Engineer: A tryptophan near the target's N terminus dominates this site, with binder side chains gathered around it. The target is a Tim44-like domain-containing protein from Bacteroidota, and the binder is an 83-residue minibinder.

Target sequence: MKLSWNSLKISIAGARLSHLVQKDKIWDHGTMIEQVKTVFFKLKRAKNNGNIEELNKYLTASCYEKLKKEMDELTRKEKTWVIKNLLIREVAVIAVSEGKNHTRHSAHRPDCFTALIKTIGIEFIRDEHSAKELIDYADKVQNFSERWIFVREGEWWFLDEMK

Starting binder: SEDYENLSDEEKDEALQELLDRLKDPSLTEEERDALILEFARKSNKRIRDDFADMGLEFNPDGDPENDEASKMFIKAIKEKAQ

The predicted pose of the binder on its target:
């Protein structure tokens, strides 16, 4: 098996999750992965449709406002997302942080985790007024790698940051 | 060191694989294996420190490894991958 820094981080995060879930069931790895997948597709669908109102149920207030500002800017610039045939190749937890643990590097912050999301498909911004009737986007299929940070609010994980 | 931190992500992955390949040498003692891992950790200090900071843990490879949880976790993970 070829090794990478990401595979090392996955192993370390997995070991920590095995411990954390014994103390608090919110750290259930399978549930965390399913939440990531759910939010991922809802967010991508909403961006493609140009209507993100339902995302307030899945995003922190700050993340929602940042995304809203980005979408409003695209509208102002007469641009729109094209997101099609997006398939997940890998979703993995690569970092976990317990908010009750005070460290030198943190101001007090909530429980959080980072997901690595690798996909293949079509995702780009186009000019809304382009006279492009060409619908064959085959040359636009790409691999993508994103890091999403989820934070705990109550008994749920909310998306807080996309990198 | 700074030379390591200027490497691309792909070059950093290659450096990690080279360490893992060196650790498979059956002539090494456990003390020699630990020394190789710690030497690598010092070269890649910023990368490891940043990764463990994301987990709320401080990484101090120059201190006493028995008292540094992050160093123990790193060494254990490296040894497991070298198997």
């Amino acid at each position: 098996m070829k090794l990478s820094w990401n595979s090392l981080k996955i192993s370390i995060a997995g070991a920590r999750l095995s411990h954390l879930v014994q103390k608090d069931k919110i750290w259930d790895h399978g549930t965390m992965i399913e939440q990531v997948k759910t939010v991922f597709f809802k967010l991508k669908r909403a961006k493609n449709n140009g209507n993100i109102e339902e995302l307030n149920k899945y995003l922190t207030a700050s993340c929602y406002e940042k995304l809203k500002k980005e979408m409003d800017e695209l509208t102002r610039k007469e641009k729109t997302w094209v997101i099609k045939n997006l398939l997940i190749r890998e979703v993995a937890v690569i970092a976990v942080s317990e908010g009750k643990n005070h460290t030198r590097h943190s101001a007090h912050r909530p429980d959080c985790f980072t997901a690595l999301i690798k996909t293949i498909g079509i995702e780009f911004i186009r000019d809304e007024h382009s006279a492009k009737e060409l619908i064959d986007y085959a040359d636009k299929v790409q691999n993508f790698s994103e890091r999403w940070i989820f934070v705990r609010e109550g008994e749920w994980w909310f998306l807080d940051e996309m990198k | 060191s700074e030379d390591y931190e200027n490497l691309s992500d792909e070059e950093k992955d290659e450096a990690l694989q080279e360490l893992l390949d060196r650790l498979k040498d059956p002539s090494l003692t456990e003390e020699e294996r630990d020394a190789l891992i710690l030497e690598f950790a010092r070269k890649s200090n910023k990368r490891i420190r940043d990764d463990f900071a994301d987990m709320g843990l401080e990484f101090n490879p120059d201190g006493d490894p028995e008292n540094d949880e992050a160093s123990k976790m790193f060494i254990k993970a490296i040894k497991e991958k070298a198997q």

How do they meet?

Analyst: Every structure and binding effect here is computed, not measured. The binder's three helices surround target Trp5 and reach neighbouring Leu3, Leu8, Lys9, Ile12 and Arg16. Each round modifies the running best, initially the starting design.

Engineer: What does D54H/E58Q do?

Analyst: It underperforms in silico. Binder Asp54, on helix 2, only grazes target Ala95, Val96 and Ser97, while the binder's loop residue Glu58 has no lasting contact. The variant cannot be placed reliably, and neither replacement can be blamed alone.

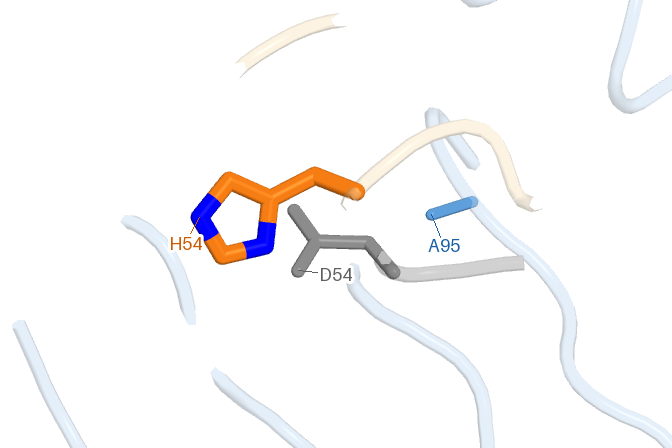
D54H is shown near target Ala95, with the old side chain gray, the new one orange and the target blue. The close-ups each come from a single predicted structure, whose polar contacts are dashed; the discussion ignores those that don't recur across predictions.

Engineer: And D51N?

Analyst: It is predicted to bind far worse. Binder Asp51, on helix 2, forms a salt bridge with target Lys9. Asparagine has a similar shape but no charge, and no dependable pose emerges. This particular design may rely on that pairing.

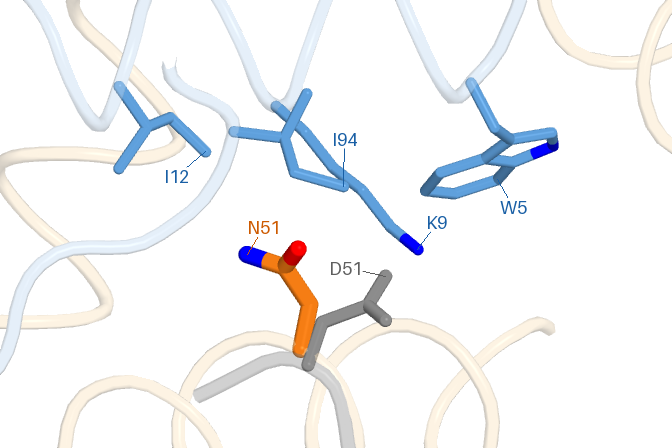
D51N is shown with target Trp5, Lys9 and Ile12.

Engineer: How about D13I/F40N?

Analyst: The pair is predicted to be very harmful. Binder Asp13 rests against target Ser4 and hydrogen-bonds to the Trp5 backbone, while binder Phe40 touches that tryptophan. Isoleucine's side chain cannot make the bond, and asparagine removes an aromatic surface. Either could matter, but the variant's placement is uncertain.

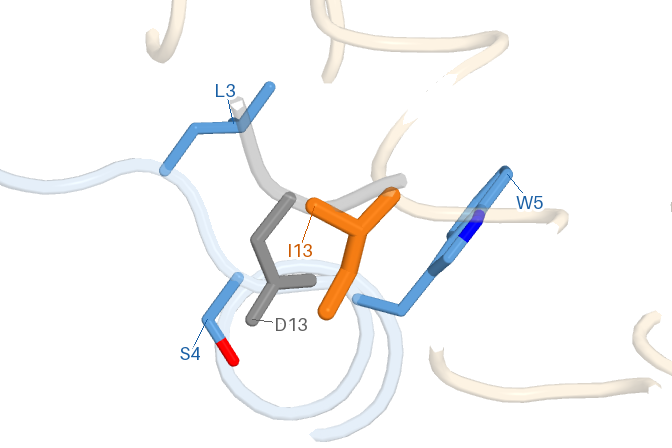
D13I is shown beside target Leu3, Ser4 and Trp5.

Engineer: What happens with L20A?

Analyst: It outperforms the start by a wide margin in silico and becomes the running best. Binder Leu20, on helix 1, lies against target Leu3, which alanine only brushes. The pose shifts: binder Leu16 reaches target Leu3, and binder Asp51 and Phe52 meet target Trp5 as binder Tyr4 and Arg47 leave it. The smaller side chain may let the helices settle more favorably.

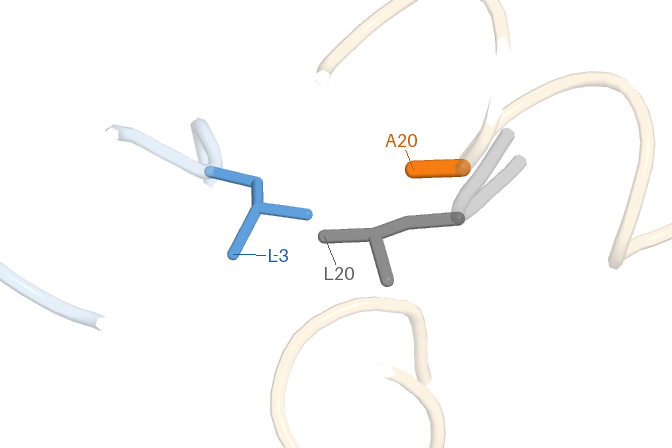
L20A is shown next to target Leu3.

Engineer: What about L16W?

Analyst: That is predicted to bind much worse. Binder Leu16 nestles among target Leu3, Ser4, Trp5 and Leu8. Tryptophan keeps those neighbours, but binder Lys12 and Asp13 lose their hydrogen bonds to target Trp5. Despite gains elsewhere, its bulk probably disturbs the fit of helix 1.

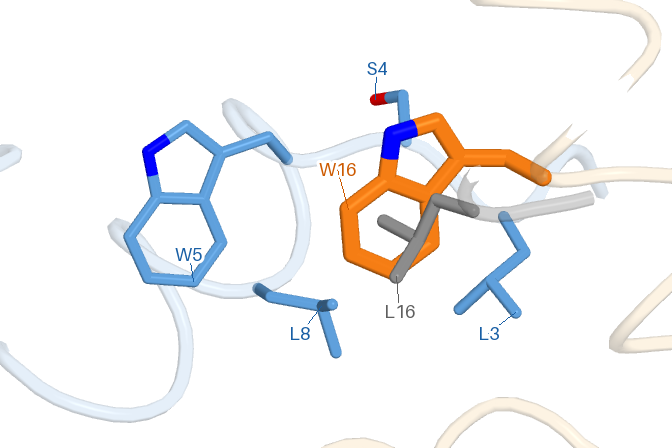
L16W is shown among target Leu3, Ser4, Trp5 and Leu8.

Engineer: How does K81E fare?

Analyst: It underperforms badly in silico. Binder Lys81, on helix 3, lies along target Leu3 and hydrogen-bonds to target Ser11. Shorter, negatively charged glutamate may serve neither role, although there is no trustworthy pose to confirm this.

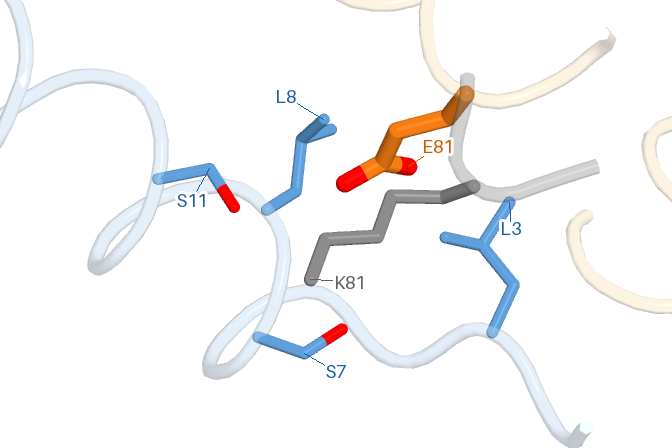
K81E is laid onto the earlier design's pose, near target Leu3, Leu8 and Ser11.

Engineer: And a round with D51Q?

Analyst: The replacement is predicted to be harmful. Glutamine still touches target Trp5 and Lys9 but loses the salt bridge, and binder Lys81 loses its hydrogen bond to target Ser11. Either loss could contribute.

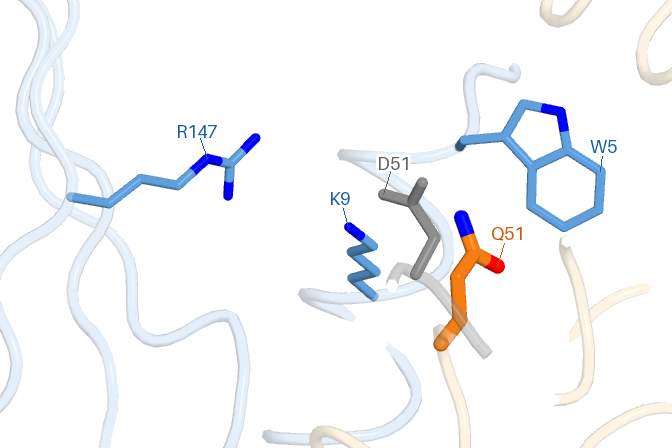
D51Q is shown with target Trp5, Lys9 and Arg147.

Engineer: What does K12I do?

Analyst: It is predicted to bind worse. Binder Lys12 hydrogen-bonds through its backbone to target Trp5, whereas isoleucine packs against that residue. Binder Asp51 and Phe52 stop packing there, though other contacts form. Hydrophobic character alone seems insufficient at this position.

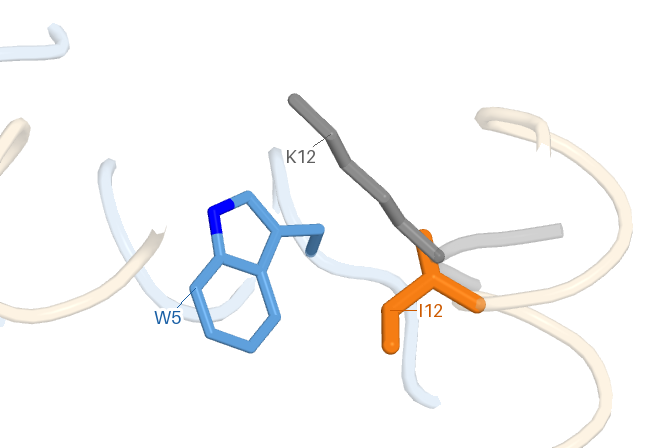
K12I is shown beside target Trp5.

Engineer: How about D54W/I78V?

Analyst: This pair is predicted to bind better, and both replacements join L20A in the running best. Beforehand, binder Asp54 touches target Ala95 and forms salt bridges with target Lys9 and Arg147. In a shifted pose, tryptophan instead covers the target's strand residues Ala95, Val96, Ser97, Cys112, Phe113 and Ile149, and its backbone hydrogen-bonds to target Arg109. A broad ring plausibly suits this largely nonpolar patch. Binder Val78 keeps isoleucine's contact with target Leu8. This round alone cannot divide the credit.

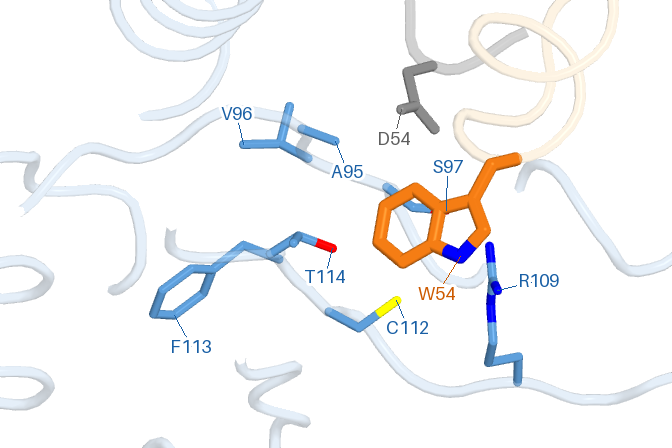
D54W is shown with the old binder laid onto the new pose, near target Ala95, Val96, Ser97, Arg109 and Phe113.

Engineer: What happens with W54D alone?

Analyst: It underperforms the running best in silico, so binder Trp54 stays. Aspartate gives up the strand patch and merely skims target Ser97. Because binder Val78 is retained, this isolates a predicted benefit from the tryptophan in this design.

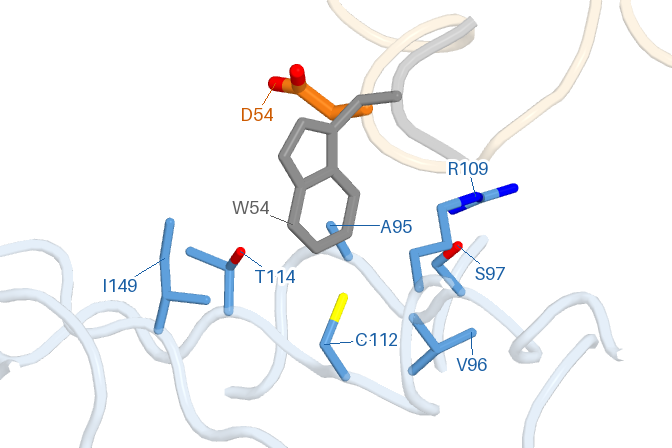
W54D is shown against target Ala95, Val96, Ser97, Cys112 and Ile149.

Engineer: And L16M?

Analyst: It is predicted to be harmful. Methionine keeps target Leu3, Trp5 and Leu8 but loses Ser4, and binder Tyr4 loses its recently regained hydrogen bond to target Trp5. Together with L16W, this suggests that leucine's compact, branched shape suits the space.

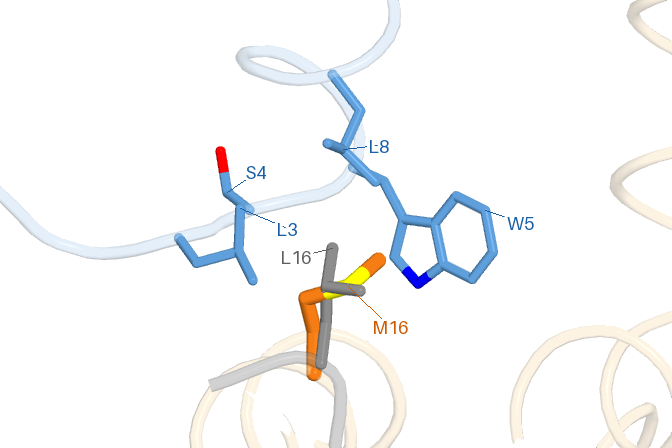
L16M is shown among target Leu3, Ser4, Trp5 and Leu8.

Engineer: What about K12Y?

Analyst: It outperforms the running best in silico and is carried forward. Tyrosine trades the backbone hydrogen bond for packing against target Trp5. Binder Asp51 now both touches and hydrogen-bonds to that tryptophan, while binder Tyr4 and Phe40 let go of it. Since isoleucine also packs there without benefit, the aromatic ring may be what counts, though the surrounding design differs too.

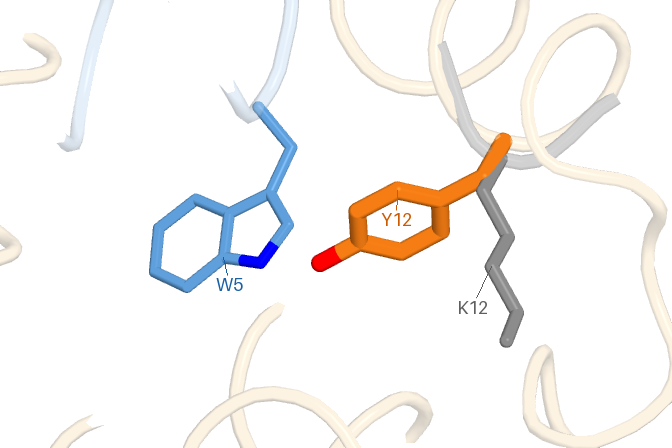
K12Y is shown beside target Trp5.

Engineer: How does W54D/K76N fare?

Analyst: It is predicted to bind about as well, and the running best stands. The strand packing disappears, but binder Asp54 forms a salt bridge with target Lys163, and binder Asp51 with target Arg147. Binder position 76 has no persistent target contact with either side chain. The new charge pairs may compensate, but the contacts don't explain why this differs from W54D alone.

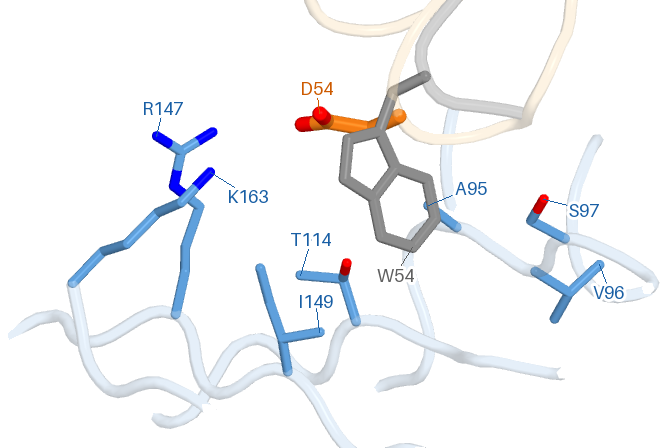
W54D is shown with target Ala95, Ser97, Arg147, Ile149 and Lys163.

Engineer: What does D51S do?

Analyst: It is predicted to be harmless, with no gain, and is not kept. Serine still touches target Trp5 but loses the hydrogen bond to it and the salt bridge to target Lys9. The backbone of binder Met55 gains a hydrogen bond to target Arg16. So the charge looks dispensable here. Serine may fit where the amides do not, or this design may be more tolerant than the earlier ones.

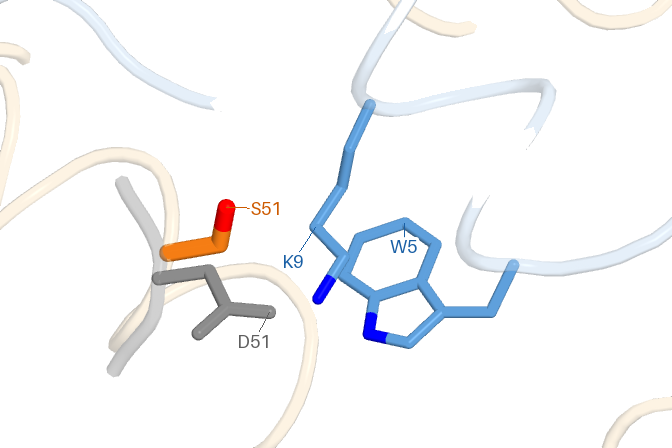
D51S is shown near target Trp5 and Lys9.

Engineer: And V78L?

Analyst: It comes out about level in silico, so valine stays. Both side chains touch target Leu8, although with leucine, binder Ala20 loses the contact with target Leu3 that it has in the running best. The position seems to tolerate different branched hydrophobic residues.

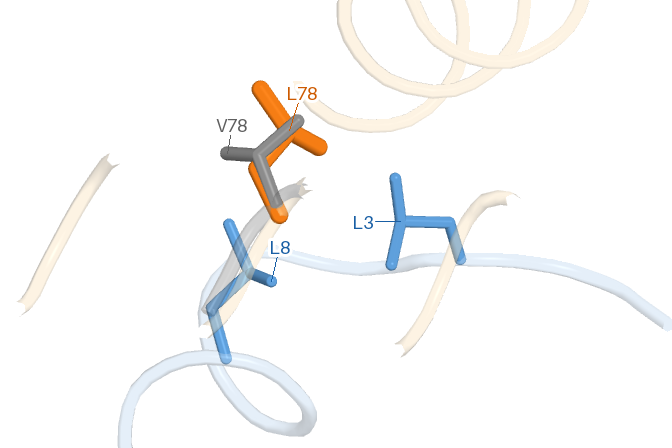
V78L is shown with target Leu3 and Leu8.

Engineer: How about M55G/A77K?

Analyst: That pair is predicted to bind far worse. Binder Met55 lies against target Arg16 and Ala95, whereas glycine offers only a backbone hydrogen bond to Arg16. Binder Lys77 keeps alanine's contact with target Ile12 and adds a hydrogen bond to target Ser11. The pose moves, and binder Gln17 and Ala20 lose target Leu3. Glycine may weaken helix 2, or lysine may crowd the interface, but the effects cannot be separated.

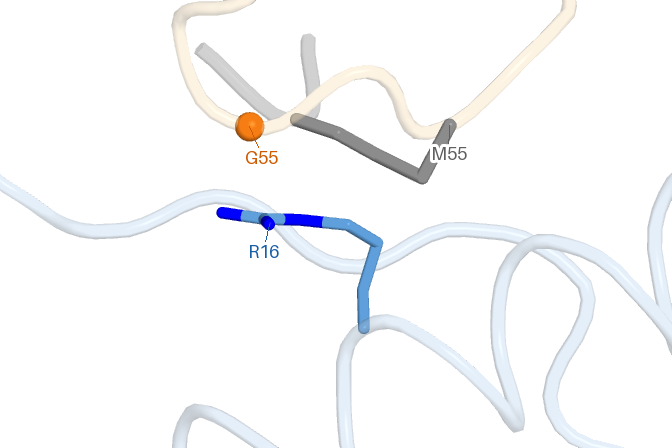
M55G is shown near target Arg16, with the old binder laid onto the new pose.

Engineer: What happens with R47E/A77V?

Analyst: In silico, it underperforms severely. In the running best, binder Arg47 leans on target Trp5 and binder Ala77 on target Ile12. The variant has no convincing pose. Charge reversal or a branched side chain in a tight spot could be responsible.

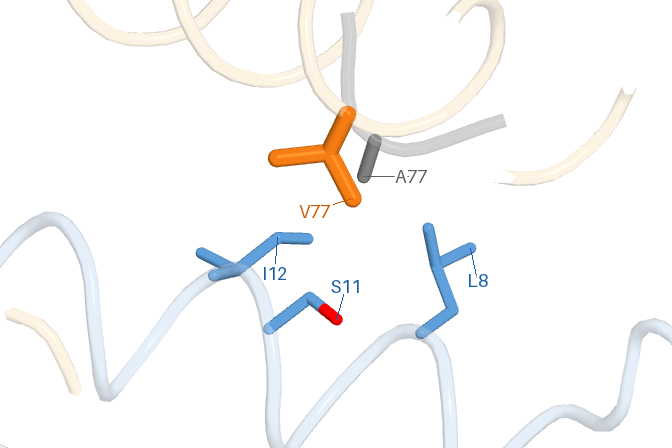
A77V is shown beside target Leu8, Ser11 and Ile12.

Engineer: Which design is best overall?

Analyst: The one carrying K12Y/L20A/D54W/I78V. It is predicted to bind far better than the start, with a confidently modelled interface.

Its sequence: SEDYENLSDEEYDEALQELADRLKDPSLTEEERDALILEFARKSNKRIRDDFAWMGLEFNPDGDPENDEASKMFIKAVKEKAQ

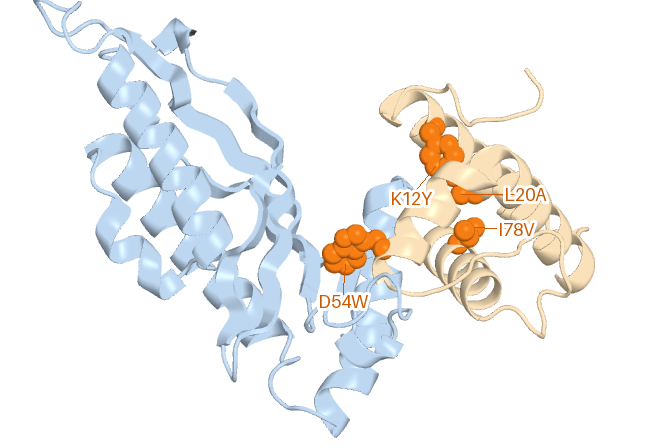
The whole final complex is shown with the target pale blue, the binder pale orange and side chains that differ from the start as orange spheres.

Engineer: So what does this target want from a binder?

Analyst: The predictions favor enclosing target Trp5, using an aromatic residue at binder position 12, leucine at 16, packing from Arg47 and Ile48, and a hydrogen bond from Asp13. On the binder, they also favor small alanine at 20 and lysine at 81 beside target Leu3, and a branched hydrophobic residue at 78 against target Leu8. Binder Trp54 covers the target's strands, though aspartate matches it in a design with Tyr12 and Asn76. Binder position 51 takes aspartate or, in the final design, serine.

They disfavor tryptophan or methionine at binder position 16, isoleucine at 12, amides at 51 and glutamate at 81. Replacing binder Asp13, Phe40, Arg47, Met55 or Ala77 also looks risky, though that evidence comes only from paired replacements.